Engineer: An arginine on one of the target's strands sits amid the site, with more arginines around it and a valine- and proline-rich stretch alongside. The target is a bacterial transcriptional regulator of the HxlR family, possibly just one domain of it, and the binder is a nanobody, numbered sequentially rather than by an antibody scheme.

Target: MKTFLHEGICPIRDILSRLGDKWSLLVLTTLYSNGTMRFNDIQRSLGDISQRMLTVTLRSLEADGLVHREVYPEVPPRVEYRLTDSGGI

Starting nanobody: QVQLQESGGGLVQAGGSLRLSCAASGSIFSDISIGWYRQAPGKEREFVATILYDGITFYADSVKGRFTISRDNAKNTVYLQMNSLKPEDTAVYYCAVYLKDGRFGEEDVDYWGQGTQVTVSS

This is the structural model for those sequences.
């Protein structure tokens, strides 16, 4: 666990100032709590995220190396998501 | 919304080749995965091939080695190259679009094309 301030209040203000990143944090914490999840499970867990926003968020997190996208080679295929070692906050 | 335009079907002799195209209009082509299904008269629609948004491909066993799915993001188009065609490949071929990156079964298709007829004569 990283401590970002010993006085505590500025981190909340910093988080709110980055509202464009709120979905990244929420996706990471959901995967941390639940382990491997399918797209629809993540969307349901977050509640009000749009399909488009979740898609963009997962692609960004995968590109950053924080989320692993596992493709299962069955027919037809399916995809699941989990944290990488680097994505463990 | 995504709109689909299929083309490239027709009549071909056994052993021949056809290339089907599925042009998707919309601003999110690079985010979608696209599959092909086919339905012969009197049979259930069956999976043929899928290409995921990142280019990973999957094929039904019955077409593996003969069909190749590919995508051209600059043209918003997915292709199905069908080689070594057999009479049993005769069917209406449907393009299928998946908006969600999760499951890629027939039940998960978000948009279907109108279909293009492929007829393989012996």
């Amino acid at each position: 666990m990283k401590t970002f301030l010993h006085e505590g209040i500025c981190p909340i203000r910093d988080i709110l100032s980055r509202l464009g990143d709120k979905w990244s944090l929420l996706v990471l914490t959901t995967l941390y709590s639940n382990g491997t999840m399918r797209f629809n499970d993540i969307q349901r867990s977050l509640g009000d995220i749009s399909q488009r926003m979740l898609t963009v968020t997962l692609r960004s997190l995968e590109a950053d190396g924080l989320v692993h996208r596992e493709v299962y080679p069955e027919v037809p295929p399916r995809v699941e998501y989990r944290l990488t070692d680097s994505g463990g906050i | 919304q995504v709109q689909l335009q299929e083309s490239g079907g027709g009549l071909v002799q056994a052993g021949g080749s056809l290339r089907l195209s599925c042009a998707a209009s919309g601003s999110i082509f690079s985010d979608i995965s696209i599959g092909w299904y086919r339905q012969a008269p009197g049979k259930e629609r069956e999976f043929v091939a899928t290409i995921l948004y990142d280019g990973i491909t999957f094929y039904a066993d019955s077409v593996k080695g003969r069909f190749t799915i590919s995508r051209d993001n600059a043209k918003n188009t997915v292709y199905l190259q069908m080689n070594s065609l057999k009479p049993e490949d005769t069917a209406v071929y449907y393009c299928a679009v998946y908006l969600k990156d999760g499951r890629f079964g027939e039940e998960d298709v978000d948009y279907w094309g109108q279909g293009t007829q492929v007829t393989v004569s012996s």

What kind of evidence do we have?

Analyst: The structures and the changes in binding all come from a model that scores predicted interfaces, so nothing is measured. That central arginine is the target's Arg69. The nanobody starts with CDR1 near the target's Arg52, Thr55 and Arg59, CDR2 near Arg69 and Val71, and CDR3 reaching across Arg38, Phe39, Gln51 and Val79.

Engineer: The first round combines I56R in CDR2 with V109A in CDR3. How does it fare?

Analyst: The pair is predicted to be advantageous and becomes the baseline. Ile56 only grazes the target's Arg69 and Val71, whereas Arg56 rests against Val71, though it brings a positive charge near Arg69. Position 109 makes no lasting contact either way. Elsewhere, the binder's Phe47, Thr50 and Arg103 gain contact with the target's Pro76, Pro77 and Arg38, respectively, while its Phe104 loses a backbone hydrogen bond to Pro77. Better packing may explain the gain, but neither mutation can be credited alone.

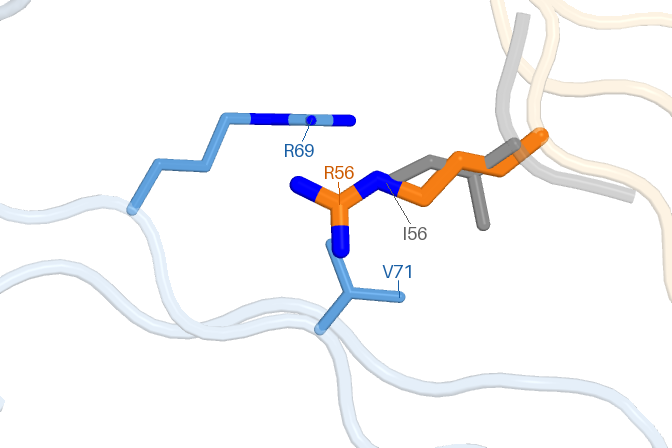
I56R beside the target's Arg69 and Val71, with the old side chain gray, the new one orange and target residues blue. Throughout, dashed lines are the polar contacts of just the one model drawn; some don't hold up in repeat predictions, and the text doesn't count them.

Engineer: What about Y53R, also in CDR2?

Analyst: It is predicted to be tolerated, with no real change, so the baseline stays. Tyr53 lies against the target's Arg59 and Arg69 and hydrogen-bonds to the latter. Arg53 instead puts a positive charge near both. That looks costly, but the binder's Lys100 gains a hydrogen bond to the target's Gln43, which may compensate.

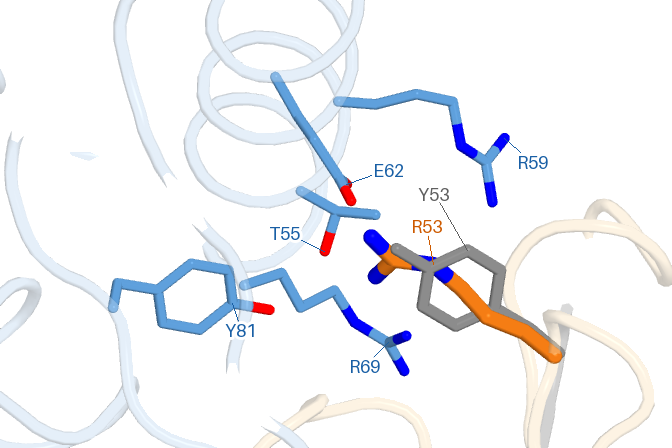
Y53R with the target's Arg59, Glu62 and Arg69.

Engineer: And D101T, in CDR3?

Analyst: That is predicted to be severely damaging. Asp101 forms a salt bridge with the target's Arg69, touches Val79 and hydrogen-bonds to Tyr81. With threonine, the model cannot place the binder reliably, so there are no new contacts to read. A neutral, branched side chain presumably cannot replace a carboxylate serving both polar partners.

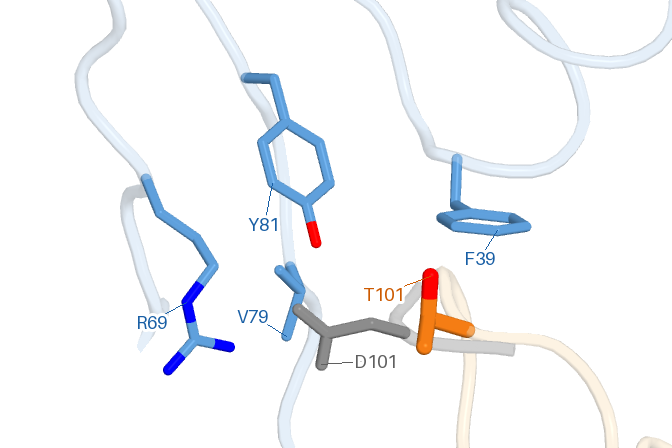
D101T with the target's Arg69, Val79 and Tyr81.

Engineer: What does D31H do in CDR1?

Analyst: It is predicted to be harmless, though no improvement, and Asp31 stays. The aspartate touches the target's Thr55 and pairs with Arg59. Histidine leans on both but gives up the salt bridge, and the binder's Ser30 loses its backbone hydrogen bond to Arg59. Either those bonds contribute little or the ring's packing makes up for them.

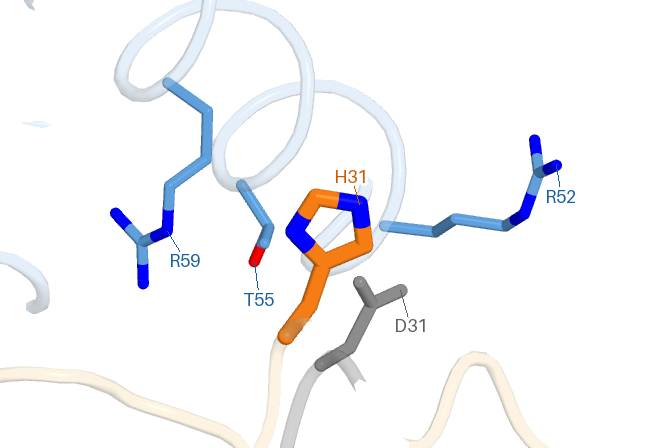
D31H with the target's Arg52, Thr55 and Arg59.

Engineer: How does L52W in CDR2 come out?

Analyst: It is computed to be strongly unfavorable. Leu52 makes a hydrophobic contact with the target's Val71, while the tryptophan variant has no dependable predicted arrangement. The likely reading is that a space suited to leucine cannot hold the much larger indole ring.

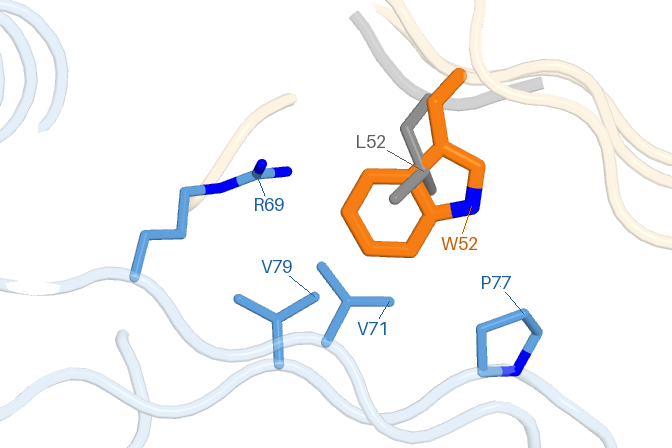
L52W with the target's Val71, Pro77 and Val79.

Engineer: And L99H, in CDR3?

Analyst: By the score, it is far inferior. Leu99 nestles against the target's Gln51 and hydrogen-bonds to it through the backbone. With histidine, the binder's position becomes uncertain. Histidine has the same backbone atoms, so I suspect the flat, polar side chain either fits poorly or unsettles the loop.

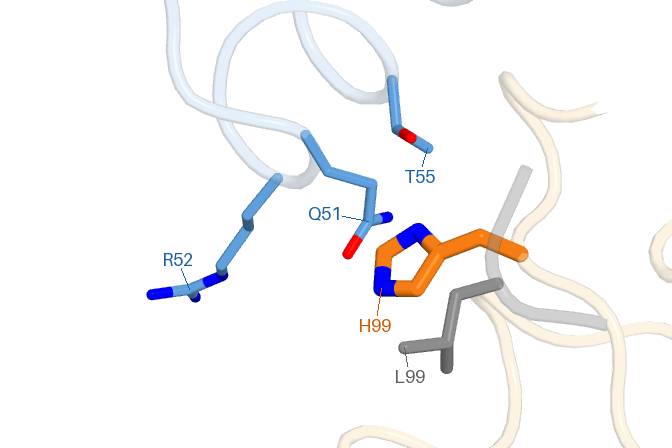
L99H laid onto the earlier design's pose, with the target's Gln51, Arg52 and Thr55.

Engineer: What happens with F58L in CDR2?

Analyst: The prediction is that it is very harmful. Phe58 spans the target's Val71, Pro73 and Pro77. Leucine keeps the prolines but no longer reaches Val71. The binder's Phe47 gains contact with Pro77, and its Phe104 regains the backbone bond there, without rescuing the design. This patch seems to need the breadth of an aromatic ring.

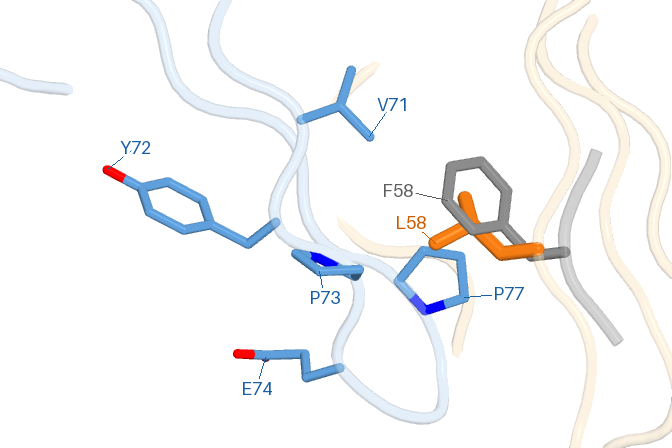
F58L with the target's Val71, Pro73 and Pro77.

Engineer: Staying in CDR2, what about D54S?

Analyst: It is computed to be unfavorable. Asp54 makes a salt bridge with the target's Arg69, which serine hardly reaches. The binder's Tyr53 also loses its hydrogen bond to Arg69, and its Arg56 is no longer near that residue. Easing that repulsion apparently does not repay the lost bonds.

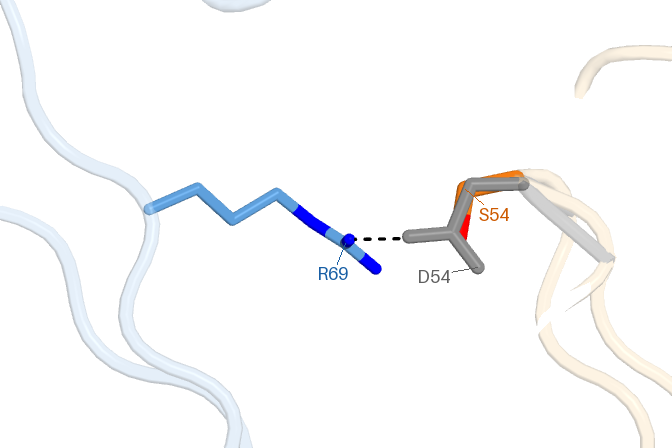
D54S beside the target's Arg69.

Engineer: And D54E, at the same position?

Analyst: This one is predicted to be helpful, and it joins Arg56 and Ala109 in the baseline. Glutamate keeps the salt bridge that aspartate makes with the target's Arg69 and also lies against that residue. Its extra methylene probably adds packing without sacrificing the charge pairing.

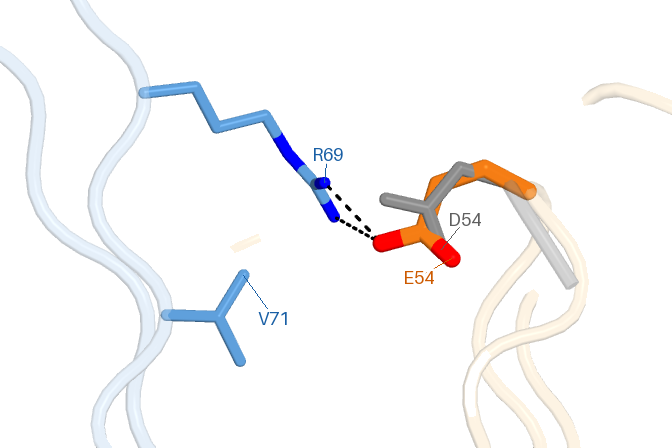
D54E with the target's Arg69 and Val71.

Engineer: How about S30E in CDR1?

Analyst: The computed effect is neutral, and Ser30 remains. Serine and glutamate both hydrogen-bond to the target's Arg59 through the backbone, and the new carboxylate finds no partner. An acid seems to gain nothing merely from facing an arginine-rich target.

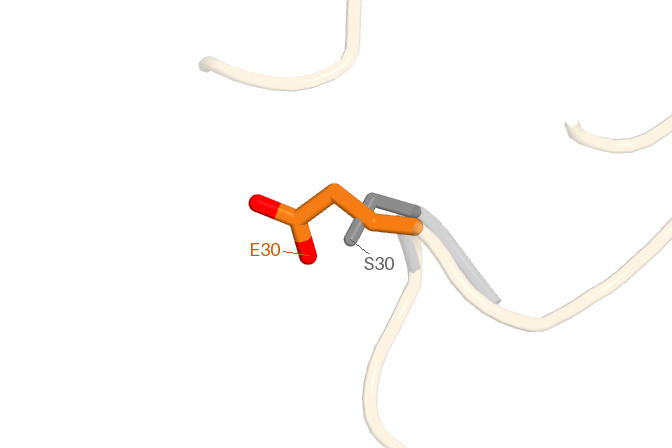
S30E, with no target residue close enough to be drawn.

Engineer: F58L comes up again, now with Glu54 present. What is the result?

Analyst: It is again predicted to be heavily damaging. Leucine keeps the target's Pro73 and Pro77 but lets go of Val71, and the binder's Phe47 and Phe104 make the same gains at Pro77. This time Glu54 also loses its packing against Arg69. The same result in both backgrounds strengthens the case for phenylalanine.

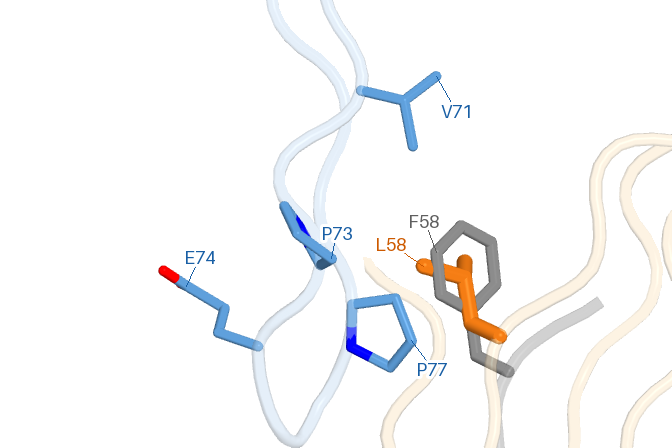
F58L with the target's Val71, Pro73, Glu74 and Pro77.

Engineer: What about I28E in CDR1 together with D101V in CDR3?

Analyst: Together they are far inferior by the score. In the baseline, Ile28 touches the target's Arg52, and Asp101 engages Arg69, Val79 and Tyr81. The double mutant cannot be positioned with any certainty. Valine resembles threonine in shape and also lacks the charge, so D101V could account for the drop, but the effect of I28E is unknown.

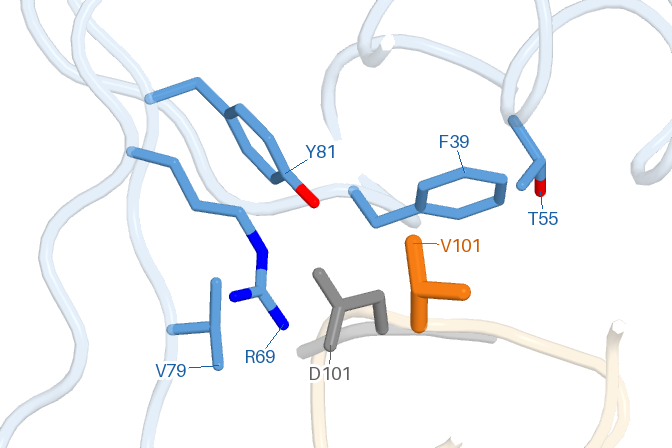
D101V with the target's Arg69, Val79 and Tyr81.

Engineer: And R103K, in CDR3?

Analyst: It is predicted to be tolerated, with no gain, so Arg103 is kept. That arginine lies against the target's Arg38 and Arg78 despite sharing their charge. Lysine touches only Arg38 and avoids the close charge pairings. Less packing and less repulsion may roughly cancel.

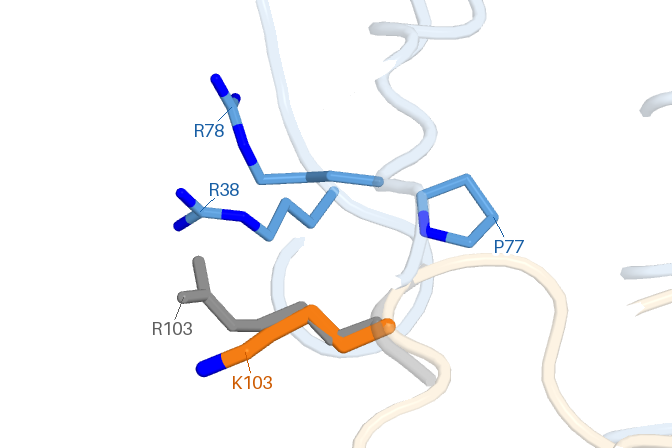
R103K with the target's Arg38, Pro77 and Arg78.

Engineer: Back in CDR2, what does E54I do?

Analyst: It is computed to be highly unfavorable. Glu54 offers the target's Arg69 both packing and a salt bridge, and with isoleucine the model settles on no trustworthy complex. Taken with the serine result, this suggests that the negative charge matters and that hydrophobic bulk cannot stand in for it.

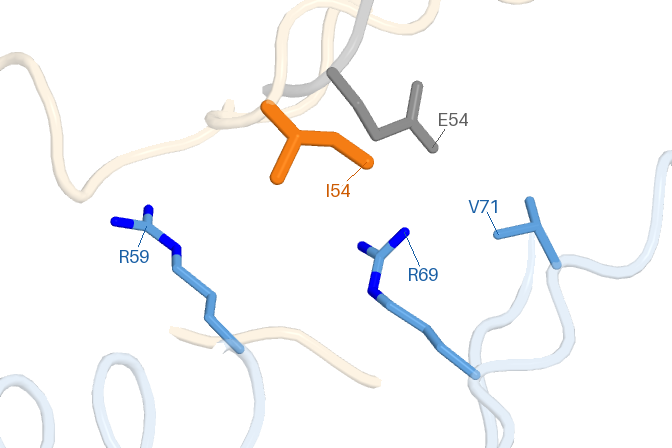
E54I with the target's Arg59, Arg69 and Val71.

Engineer: How does D101R fare in CDR3?

Analyst: That mutation is predicted to be very harmful. No reliable binding geometry emerges to replace Asp101's contacts with the target's Arg69, Val79 and Tyr81. A long, positive side chain would face Arg69 where a short acid pairs with it, so repulsion and crowding are both plausible. Since threonine also does badly, losing the carboxylate may be enough.

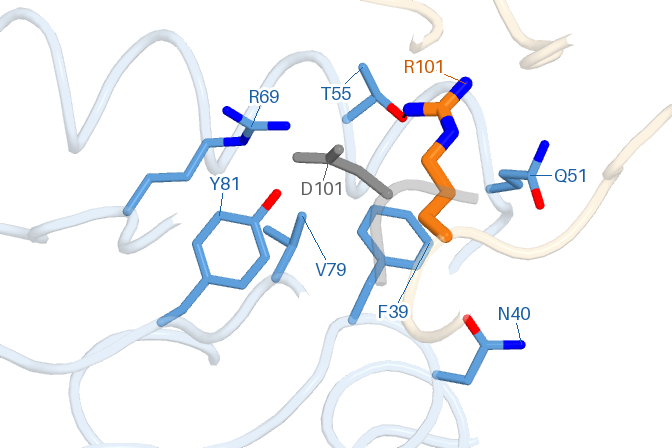
D101R with the target's Phe39, Arg69, Val79 and Tyr81.

Engineer: And next door, G102D?

Analyst: It is predicted to be strongly advantageous and enters the baseline. Gly102 offers only a backbone-to-backbone hydrogen bond with the target's Val79. Aspartate keeps that and tucks against Arg38, Phe39 and Asn40. It forms a salt bridge with Arg38 and hydrogen-bonds to the Asn40 side chain and the backbone of Phe39 and Asn40. The binder's Phe104 also recovers its backbone bond to Pro77. Phe39 and Asn40 begin a helix, where exposed backbone NH groups commonly welcome a carboxylate, which probably helps explain the size of the gain.

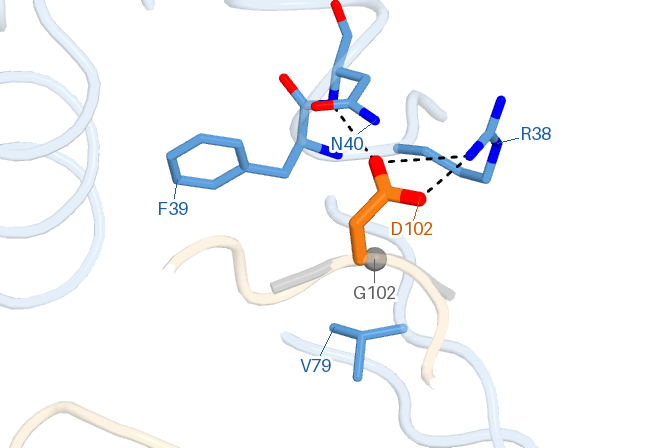
G102D with the target's Arg38, Phe39, Asn40 and Val79.

Engineer: What about E54F in CDR2 with R103Y in CDR3?

Analyst: The combination is computed to be sharply unfavorable. Phe54 still touches the target's Arg69 but cannot form the salt bridge. Tyr103 keeps contact with Arg38 and Arg78 while removing a positive charge. Elsewhere in the binder, Tyr53 gains a hydrogen bond to Arg69, Arg56 is no longer near that arginine, and Lys100 picks up Asn40 and Gln51, while Leu99 loses its hold on Gln51. The missing acid fits the other results at position 54, but the two mutations cannot be separated here.

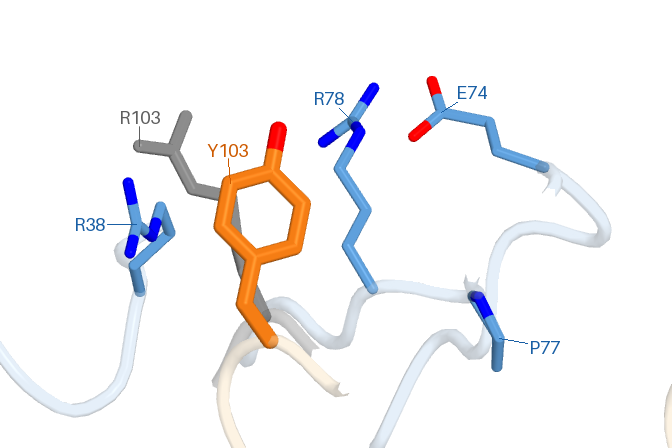
R103Y with the target's Arg38, Pro77 and Arg78.

Engineer: Which design comes out best overall?

Analyst: The one carrying I56R, V109A, D54E and G102D. It is far superior to the start by the score, and its interface is confidently predicted.

Final nanobody: QVQLQESGGGLVQAGGSLRLSCAASGSIFSDISIGWYRQAPGKEREFVATILYEGRTFYADSVKGRFTISRDNAKNTVYLQMNSLKPEDTAVYYCAVYLKDDRFGEEDADYWGQGTQVTVSS

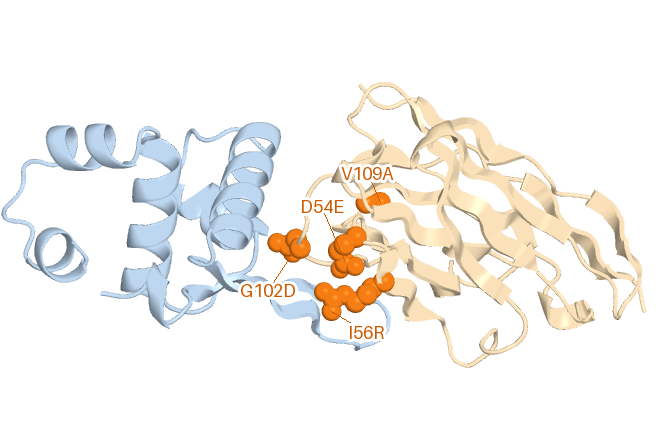
The whole final complex, with the target pale blue, the binder pale orange and the side chains that differ from the start as orange spheres.

Engineer: So what does this target want from a binder?

Analyst: The predictions favor precisely placed acids in CDR2 and CDR3. The binder's Asp101 and Glu54 both pair with the target's Arg69, with glutamate preferred to aspartate at 54. Its Asp102 engages Arg38 and the helix start at Phe39 and Asn40. They also favor well-fitted hydrophobic side chains: Phe58 across the target's Val71, Pro73 and Pro77, Leu52 against Val71, and Leu99 against Gln51. Binder positions 30, 31, 53 and 103 look more forgiving, at least for the single mutations tried. The changes to avoid, by these predictions, are removing the acid at 54 or 101, shrinking Phe58 to leucine, and putting tryptophan at 52 or histidine at 99.